A binder for a protein surface that mixes apolar and charged groups has to bury hydrocarbon without stranding a charge away from water or a partner. That was the problem posed by an RNA-binding protein from Oceanispirochaeta, represented here by what may be a single domain, and addressed with an 81-residue helical minibinder. All structures were computed, and each verdict on binding was a prediction drawn from a modelled interface, not a measurement.

Target sequence: MMNMSLLWKGVCSMSETTVQDVYLGNLSYDISDEDLYEILEQFGPVTDVNHIQKKGIAYVKFAQEEDAEMAIKSLEGVPFLGRKLIMDWAKPKKMSTRK

Starting binder: QQQQELEEEEEELEQLEAEAEASSSKSAKAARKIKVLIIIARIILRLIKRYGPGGTLKSYIKIIKEIIKKIKKFLKKLKNL

Co-folded model of the target and the binder:
Amino acid sequence: MMNMSLLWKGVCSMSETTVQDVYLGNLSYDISDEDLYEILEQFGPVTDVNHIQKKGIAYVKFAQEEDAEMAIKSLEGVPFLGRKLIMDWAKPKKMSTRK
Amino acid sequence: QQQQELEEEEEELEQLEAEAEASSSKSAKAARKIKVLIIIARIILRLIKRYGPGGTLKSYIKIIKEIIKKIKKFLKKLKNL
């Protein structure tokens, strides 16, 4: 959690410049980061993939929000490796350093 | 024999991709949905090749066949527009 004094130093604007992450859930443990890139780049350039393989989830950043929206609409609920893919806009992260 | 079945499914995906491209002028949105399904099927095929024939091969082949069936349904609708 960021300190209020950091906000007045202009740090608060940094979080607004990033395209919102796309959440992928219910992923097979067999899938790799490279596989995720291949699927997602069909919708447009992907700038980051944060694959948490142990949980079967990933957070993905697209260069363009329009491409991310199309990916969600096209991939949500699609059967993938025997599992129904969950895909939606990610919530803001709550799990960072607030402890 | 299961490897031969994989090759048959891969060839069918290539044919379906060509048909979707040929019909894409009728509806780009519908053609994109078909292309996405084809890409997903190709990734599953690549995973089967990466890990080799194993205990999950039959289930992955079944999933690919289900995806191909869905692709054929959407492609039939696209051709009829």

Each step altered the incumbent, the best design up to that point. Residues belong to the binder unless assigned to the target.

## Step 1: Positions 39, 43, 50 and 60

The starting design had no reliably modelled binding position, so no contacts could be assigned to the residues replaced in Ile39→Ser, Ile43→Gly, Arg50→Lys and Tyr60→Phe. The set was predicted to impair binding and was discarded. Placement remained uncertain, leaving no structural explanation.

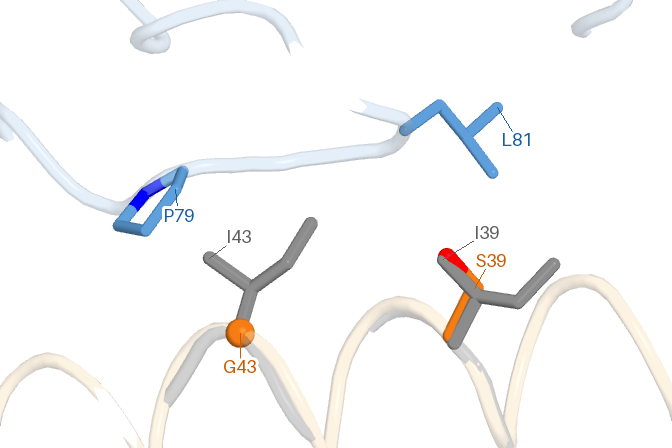
Ile43→Gly and Ile39→Ser near target Pro79 and Leu81, with the old binder overlaid on the new pose (old side chains gray, new orange, target blue). Each close-up shows one of several predicted models, with close polar atoms joined by dashes; some don't hold up in repeat predictions, and the text doesn't count them.

## Step 2: Position 40

Ile40→Met altered the second helix of the still unplaced starting design. It was predicted to improve binding and became the incumbent. The binder now docked convincingly, with Met40 against target Ile39, Val78 and Phe80. A flexible, unbranched side chain probably fitted among these apolar groups more easily than β-branched isoleucine.

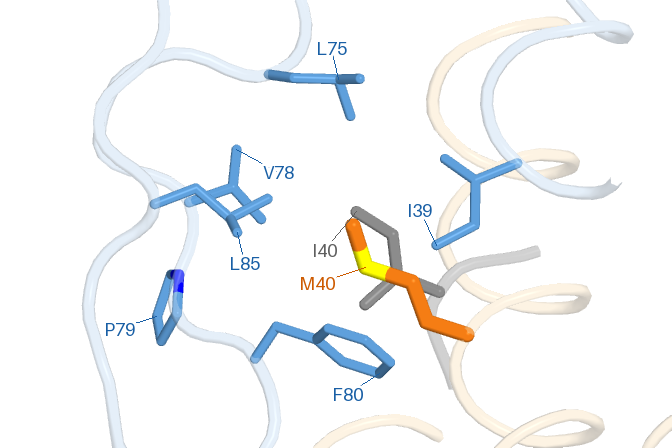
Ile40→Met with target Ile39, Leu75, Val78, Pro79, Phe80 and Leu85.

## Step 3: Positions 43 and 44

Ile43→Leu and Ile44→Leu came together. Ile43 had rested on target Asp35, Ile39 and Phe80, and Ile44 on target Phe80 and Leu81. The pair was predicted to impair binding severely and was rejected. No dependable pose survived. Since leucine and isoleucine are isomers, shape probably mattered at one or both positions.

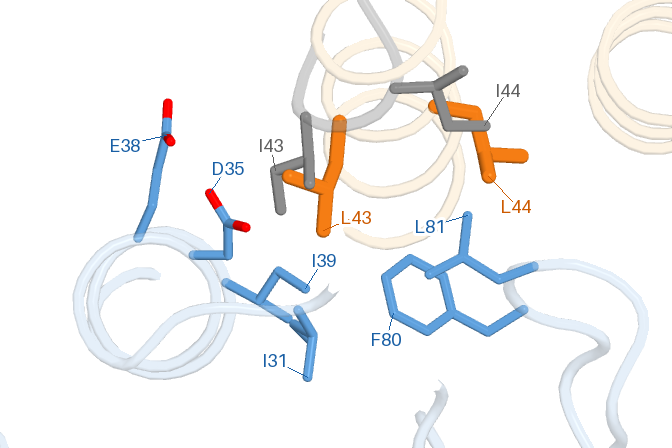
Ile43→Leu and Ile44→Leu with target Asp35, Ile39, Phe80 and Leu81.

## Step 4: Positions 63 and 67

In the third helix, Ile63→Asp replaced a residue touching target Leu81, while Ile67→Leu replaced one without a lasting contact. Binding was predicted to improve, and both were kept.

Asp63 lay against target Pro79 and hydrogen-bonded to the backbone of target Leu81 and Gly82, whereas Leu67 only grazed target Val78 and Pro79. Met40 also gained target Leu75, and Glu66 reached target Pro79. A carboxylate suits exposed loop amides and may have anchored this helix, although neither change was tested alone.

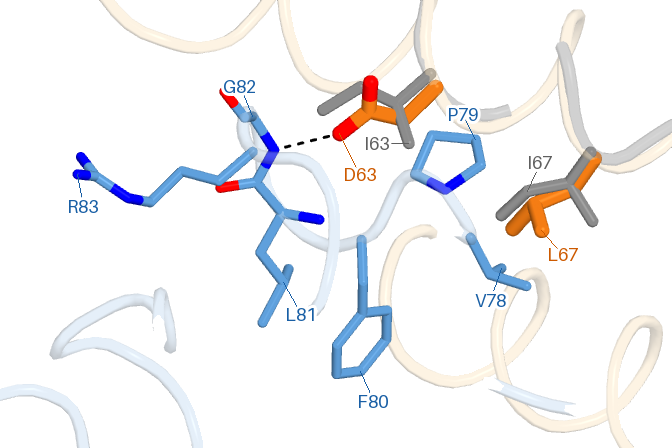
Ile63→Asp and Ile67→Leu beside target Val78 to Arg83, with the old binder overlaid on the new pose.

## Step 5: Positions 66 and 70

Glu66→Arg and Lys70→Arg involved residues that met target Pro79, the lysine only faintly. Predicted binding was essentially unchanged, and the incumbent stood. Arg66 retained target Pro79 and Arg70 lay on target Val78. These contacts probably relied on side-chain hydrocarbon more than on charge.

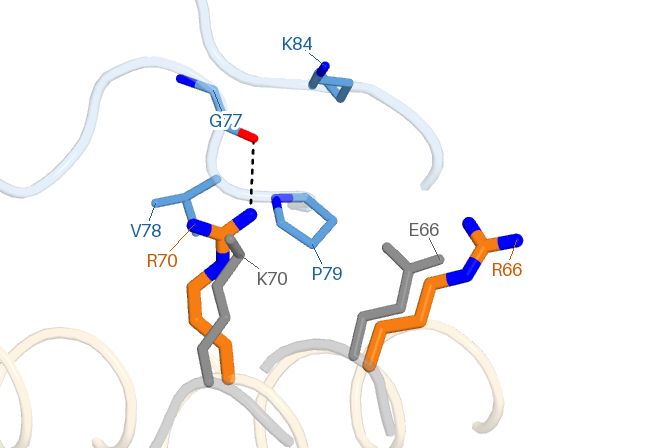
Lys70→Arg and Glu66→Arg with target Gly77, Val78, Pro79 and Lys84.

## Step 6: Position 44

Ile44→Trp enlarged a side chain seated on target Phe80 and Leu81. The change was predicted to impair binding and was dropped. Trp44 kept only target Leu81. Tyr60 lost its hydrogen bond to target Asp30 and its contact with target Leu81, and Asp63 left target Pro79, suggesting that the bulky indole displaced the third helix.

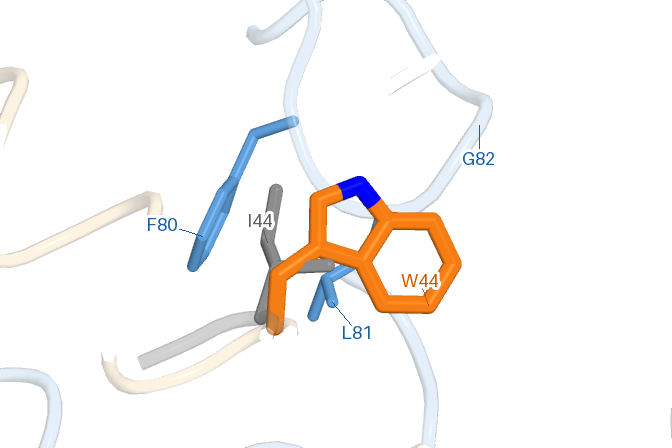
Ile44→Trp with target Phe80, Leu81 and Gly82.

## Step 7: Positions 33, 35, 46 and 66

Lys33→Leu, Lys35→Thr, Arg46→His and Glu66→Arg were combined. The original residues had respectively touched target Ser74, touched target Gln42, formed salt bridges with target Asp35 and Glu38, and touched target Pro79. Together they were predicted to impair binding greatly, and none was retained.

Leu33 and Arg66 preserved their contacts, but Thr35 scarcely reached target Gln42 and His46 had no steady partner. Met40 also lost target Leu75, and Asp63 lost target Pro79. The interface seemed to loosen broadly, with no single cause identifiable.

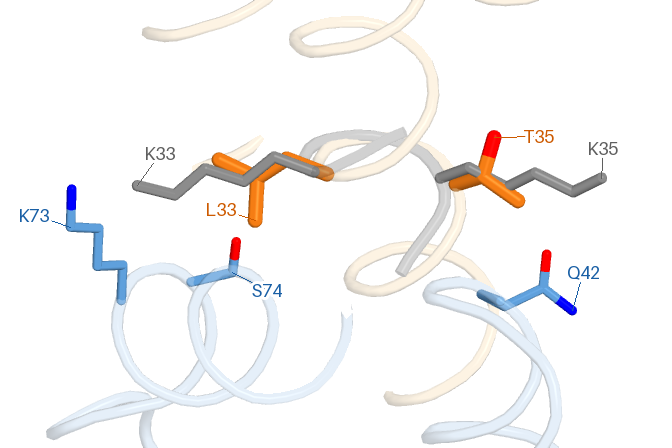
Lys33→Leu and Lys35→Thr with target Gln42, Lys73 and Ser74.

## Step 8: Position 47

Leu47→Lys placed a charge where leucine had touched target Asp30 and Leu81. This was predicted to improve binding, giving a new incumbent. Lys47 still lay along target Leu81, but added a salt bridge to target Asp35 and a hydrogen bond to the backbone of target Asp30. Lysine evidently suited this boundary, offering hydrocarbon to the apolar side and an amine to the acidic side.

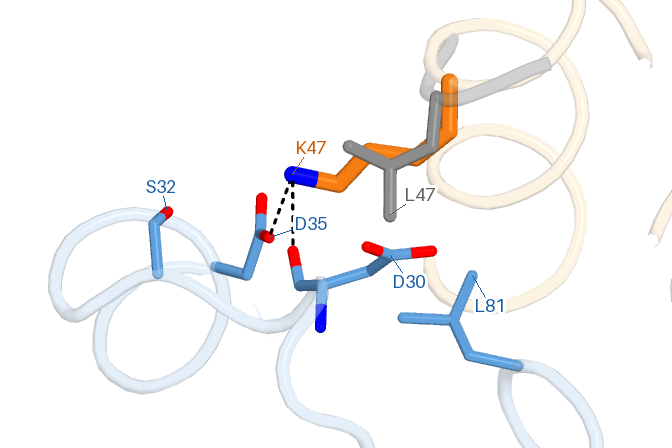
Leu47→Lys with target Asp30, Ser32, Asp35 and Leu81.

## Step 9: Positions 40 and 43

Met40→Phe was paired with Ile43→Asp. Both old residues had contacted target Ile39 and Phe80, with Met40 also meeting target Leu75 and Val78, and Ile43 target Asp35 and Glu38. The pair was predicted to impair binding sharply and was abandoned. The binder could no longer be placed with confidence. Burying a carboxylate beside two acids was probably costly, and the rigid ring may also have fitted poorly.

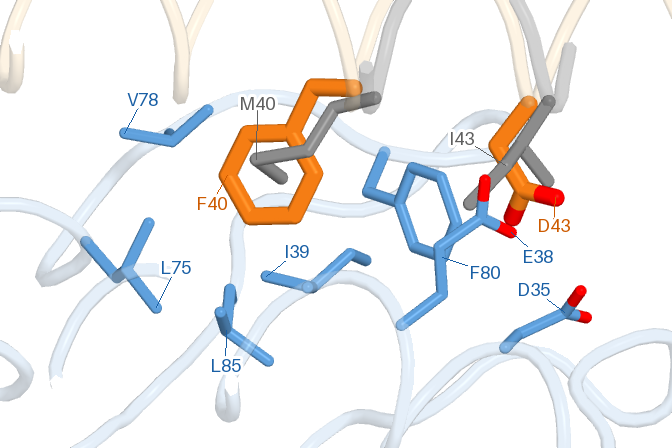
Met40→Phe and Ile43→Asp with target Asp35, Glu38, Ile39, Leu75, Val78 and Phe80.

## Step 10: Positions 37 and 66

Before Leu37→Lys and Glu66→Met, the leucine had covered target Val78, and the glutamate had touched target Pro79 while pairing with target Lys84. These changes were predicted to impair binding, so the incumbent remained. Met66 kept target Pro79 without the salt bridge, Lys37 merely brushed target Ser74, and Lys33 lost that serine. Given the earlier tolerance of Arg66, uncovering the valine was the likelier cost.

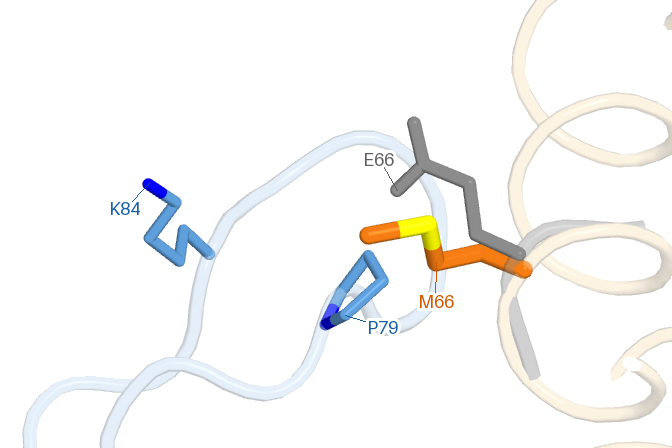
Glu66→Met with target Pro79 and Lys84.

## Step 11: Positions 29 and 60

Lys29→Glu reversed a charge beside target Met70, and Tyr60→His replaced a residue that hydrogen-bonded to target Asp30 and touched target Leu81 and Gly82. The combination was predicted to impair binding and was set aside. Glu29 still met the methionine, but His60 kept only the leucine. Histidine was probably too short to reach the aspartate, though the charge reversal may have contributed.

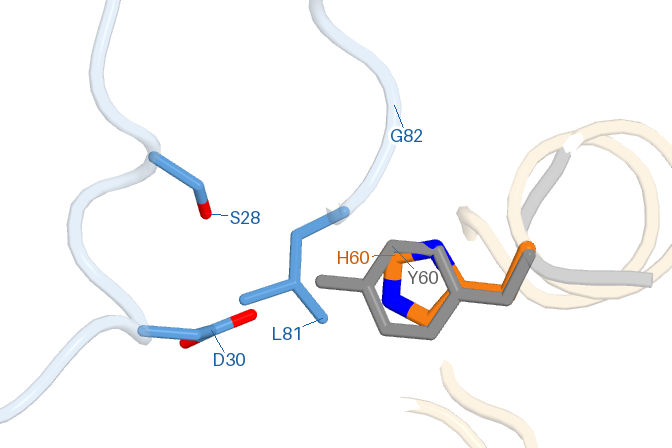
Tyr60→His with target Ser28, Asp30, Leu81 and Gly82.

## Step 12: Position 36

Val36→Thr introduced a hydroxyl where valine had rested on target Gln42 and Phe43. It made no appreciable difference to predicted binding and was not adopted at this step. Thr36 held both contacts, presumably because the two side chains are so similar in shape.

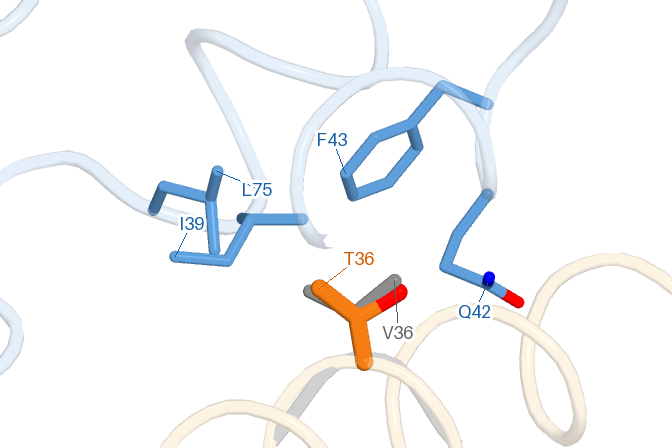
Val36→Thr with target Ile39, Gln42, Phe43 and Leu75.

## Step 13: Positions 32, 35, 36 and 51

Arg32→Thr, Lys35→Arg, Val36→Thr and Tyr51→Arg all lay on the second helix. Arg32 and Val36 had contacted target Gln42 and Phe43, Lys35 had skimmed target Gln42, and Tyr51 had no persistent partner. The set was predicted to improve binding and was carried forward whole.

Thr32 settled on target Phe43 and Met70, Arg35 hydrogen-bonded to target Gln42, and Thr36 kept valine's contacts. Arg51 formed a salt bridge with target Asp30, which Lys47 now also leaned against. Because Val36→Thr alone had been neutral, the gain probably arose among the other three.

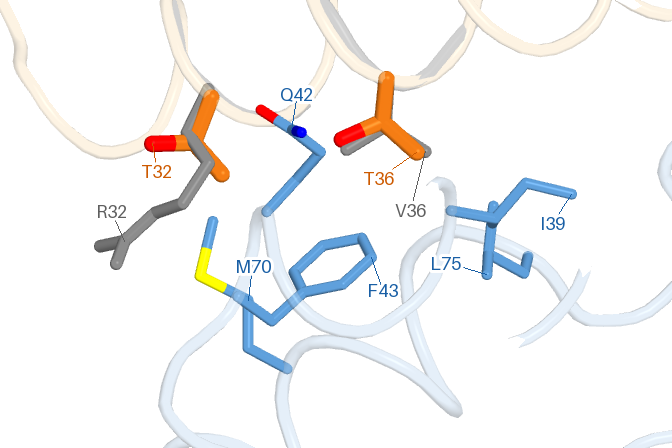
Val36→Thr and Arg32→Thr with target Ile39, Gln42, Phe43, Met70 and Leu75.

## Step 14: Positions 29, 35, 37 and 51

Lys29→His, Arg35→Lys, Leu37→Lys and Arg51→Ala replaced the respective partners of target Met70, Gln42, Val78 and Asp30. Binding was predicted to be impaired, and the incumbent was retained.

His29 kept its contact, Lys35 touched the glutamine without hydrogen bonding, and Ala51 reached nothing. Lys37 left the valine to hydrogen-bond with the backbone of target Ser74. Ile39 gained target Ile39, but Lys33 lost target Ser74 and Thr36 lost target Gln42. The new contacts apparently failed to offset the losses.

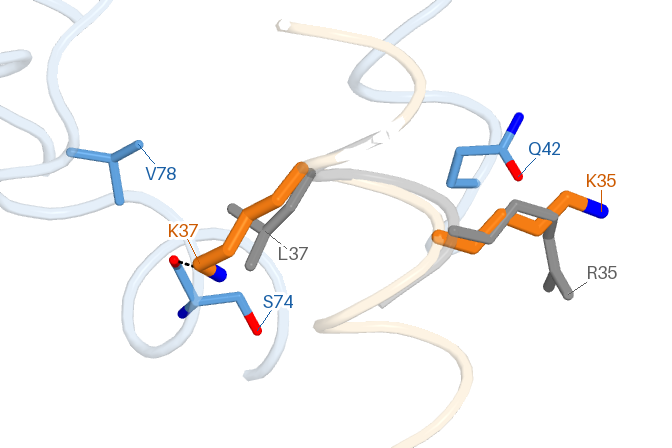
Leu37→Lys and Arg35→Lys with target Gln42, Ser74 and Val78.

## Step 15: Position 46

Arg46→Gln neutralized a residue that had formed salt bridges with target Asp35 and Glu38. Predicted binding stayed about level, so arginine remained. Gln46 found no stable partner and Ile43 lost target Glu38, while Leu67 gained target Pro79. The bridges may have been too exposed to water to contribute much, making their loss an unlikely sole explanation for step 7.

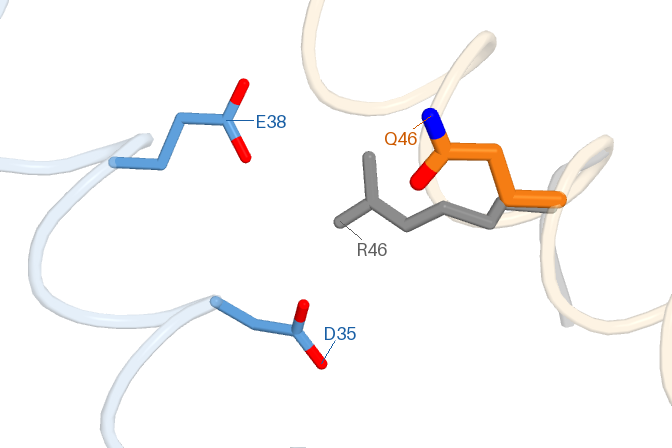
Arg46→Gln with target Asp35 and Glu38.

## Step 16: Positions 35, 40, 47 and 63

Arg35→Thr, Met40→Phe, Lys47→Thr and Asp63→Tyr replaced, in order, the hydrogen-bond partner of target Gln42, the residue among target Ile39, Leu75, Val78 and Phe80, the link to target Asp30, Asp35 and Leu81, and the loop backbone partner. The set was predicted to impair binding substantially and was rejected.

Phe40 missed target Leu75, while Thr35, Thr47 and Tyr63 merely touched target Gln42, Asp30 and Leu81, respectively. Lys29 and Lys33 lost their contacts. New interactions, including a hydrogen bond from Thr36 to target Gln42 and a salt bridge from Arg50 to target Asp35, evidently could not compensate.

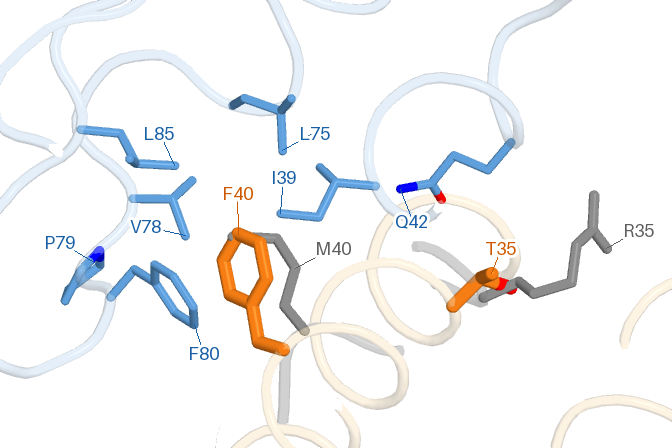
Met40→Phe and Arg35→Thr with target Ile39, Gln42, Leu75, Val78 and Phe80.

## What the predictions favored

The best design emerged from step 13, with a confidently modelled interface and far better predicted binding than the start. It carried Arg32→Thr, Lys35→Arg, Val36→Thr, Ile40→Met, Leu47→Lys, Tyr51→Arg, Ile63→Asp and Ile67→Leu.

Final binder: QQQQELEEEEEELEQLEAEAEASSSKSAKAATKIRTLIIMARIILRKIKRRGPGGTLKSYIKDIKELIKKIKKFLKKLKNL

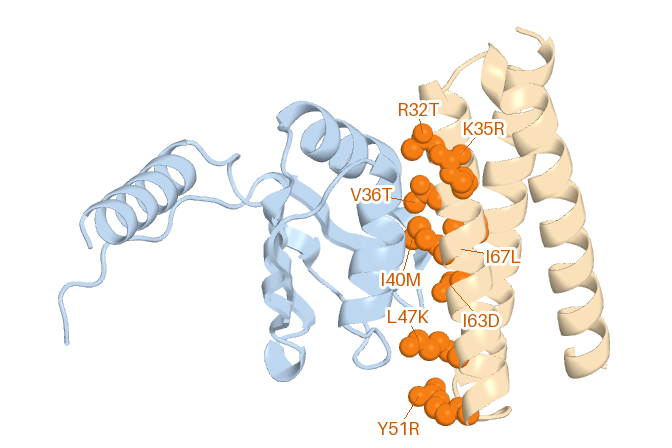
The final complex, with the target pale blue, the binder pale orange and side chains differing from the start as orange spheres.

The predictions favored a closely fitted apolar center: flexible Met40, Ile43 and Ile44 around target Phe80, with Leu37 covering target Val78. At the rim they favored long cationic side chains at 47 and 51 for target Asp35 and Asp30, Tyr60 reaching target Asp30, Asp63 accepting hydrogen bonds from the loop backbone, and Arg35 donating one to target Gln42. Small side chains at 32 and 36 sat well on target Phe43, while positions 46, 66 and 70 appeared more permissive.

The evidence was firmest for the isolated changes at 40, 44 and 47. The predictions disfavored tryptophan at 44 and, within combined changes, phenylalanine at 40, any tested replacement of Ile43, lysine at 37, and residues too short to reach their polar partners at 35, 47, 51 and 60.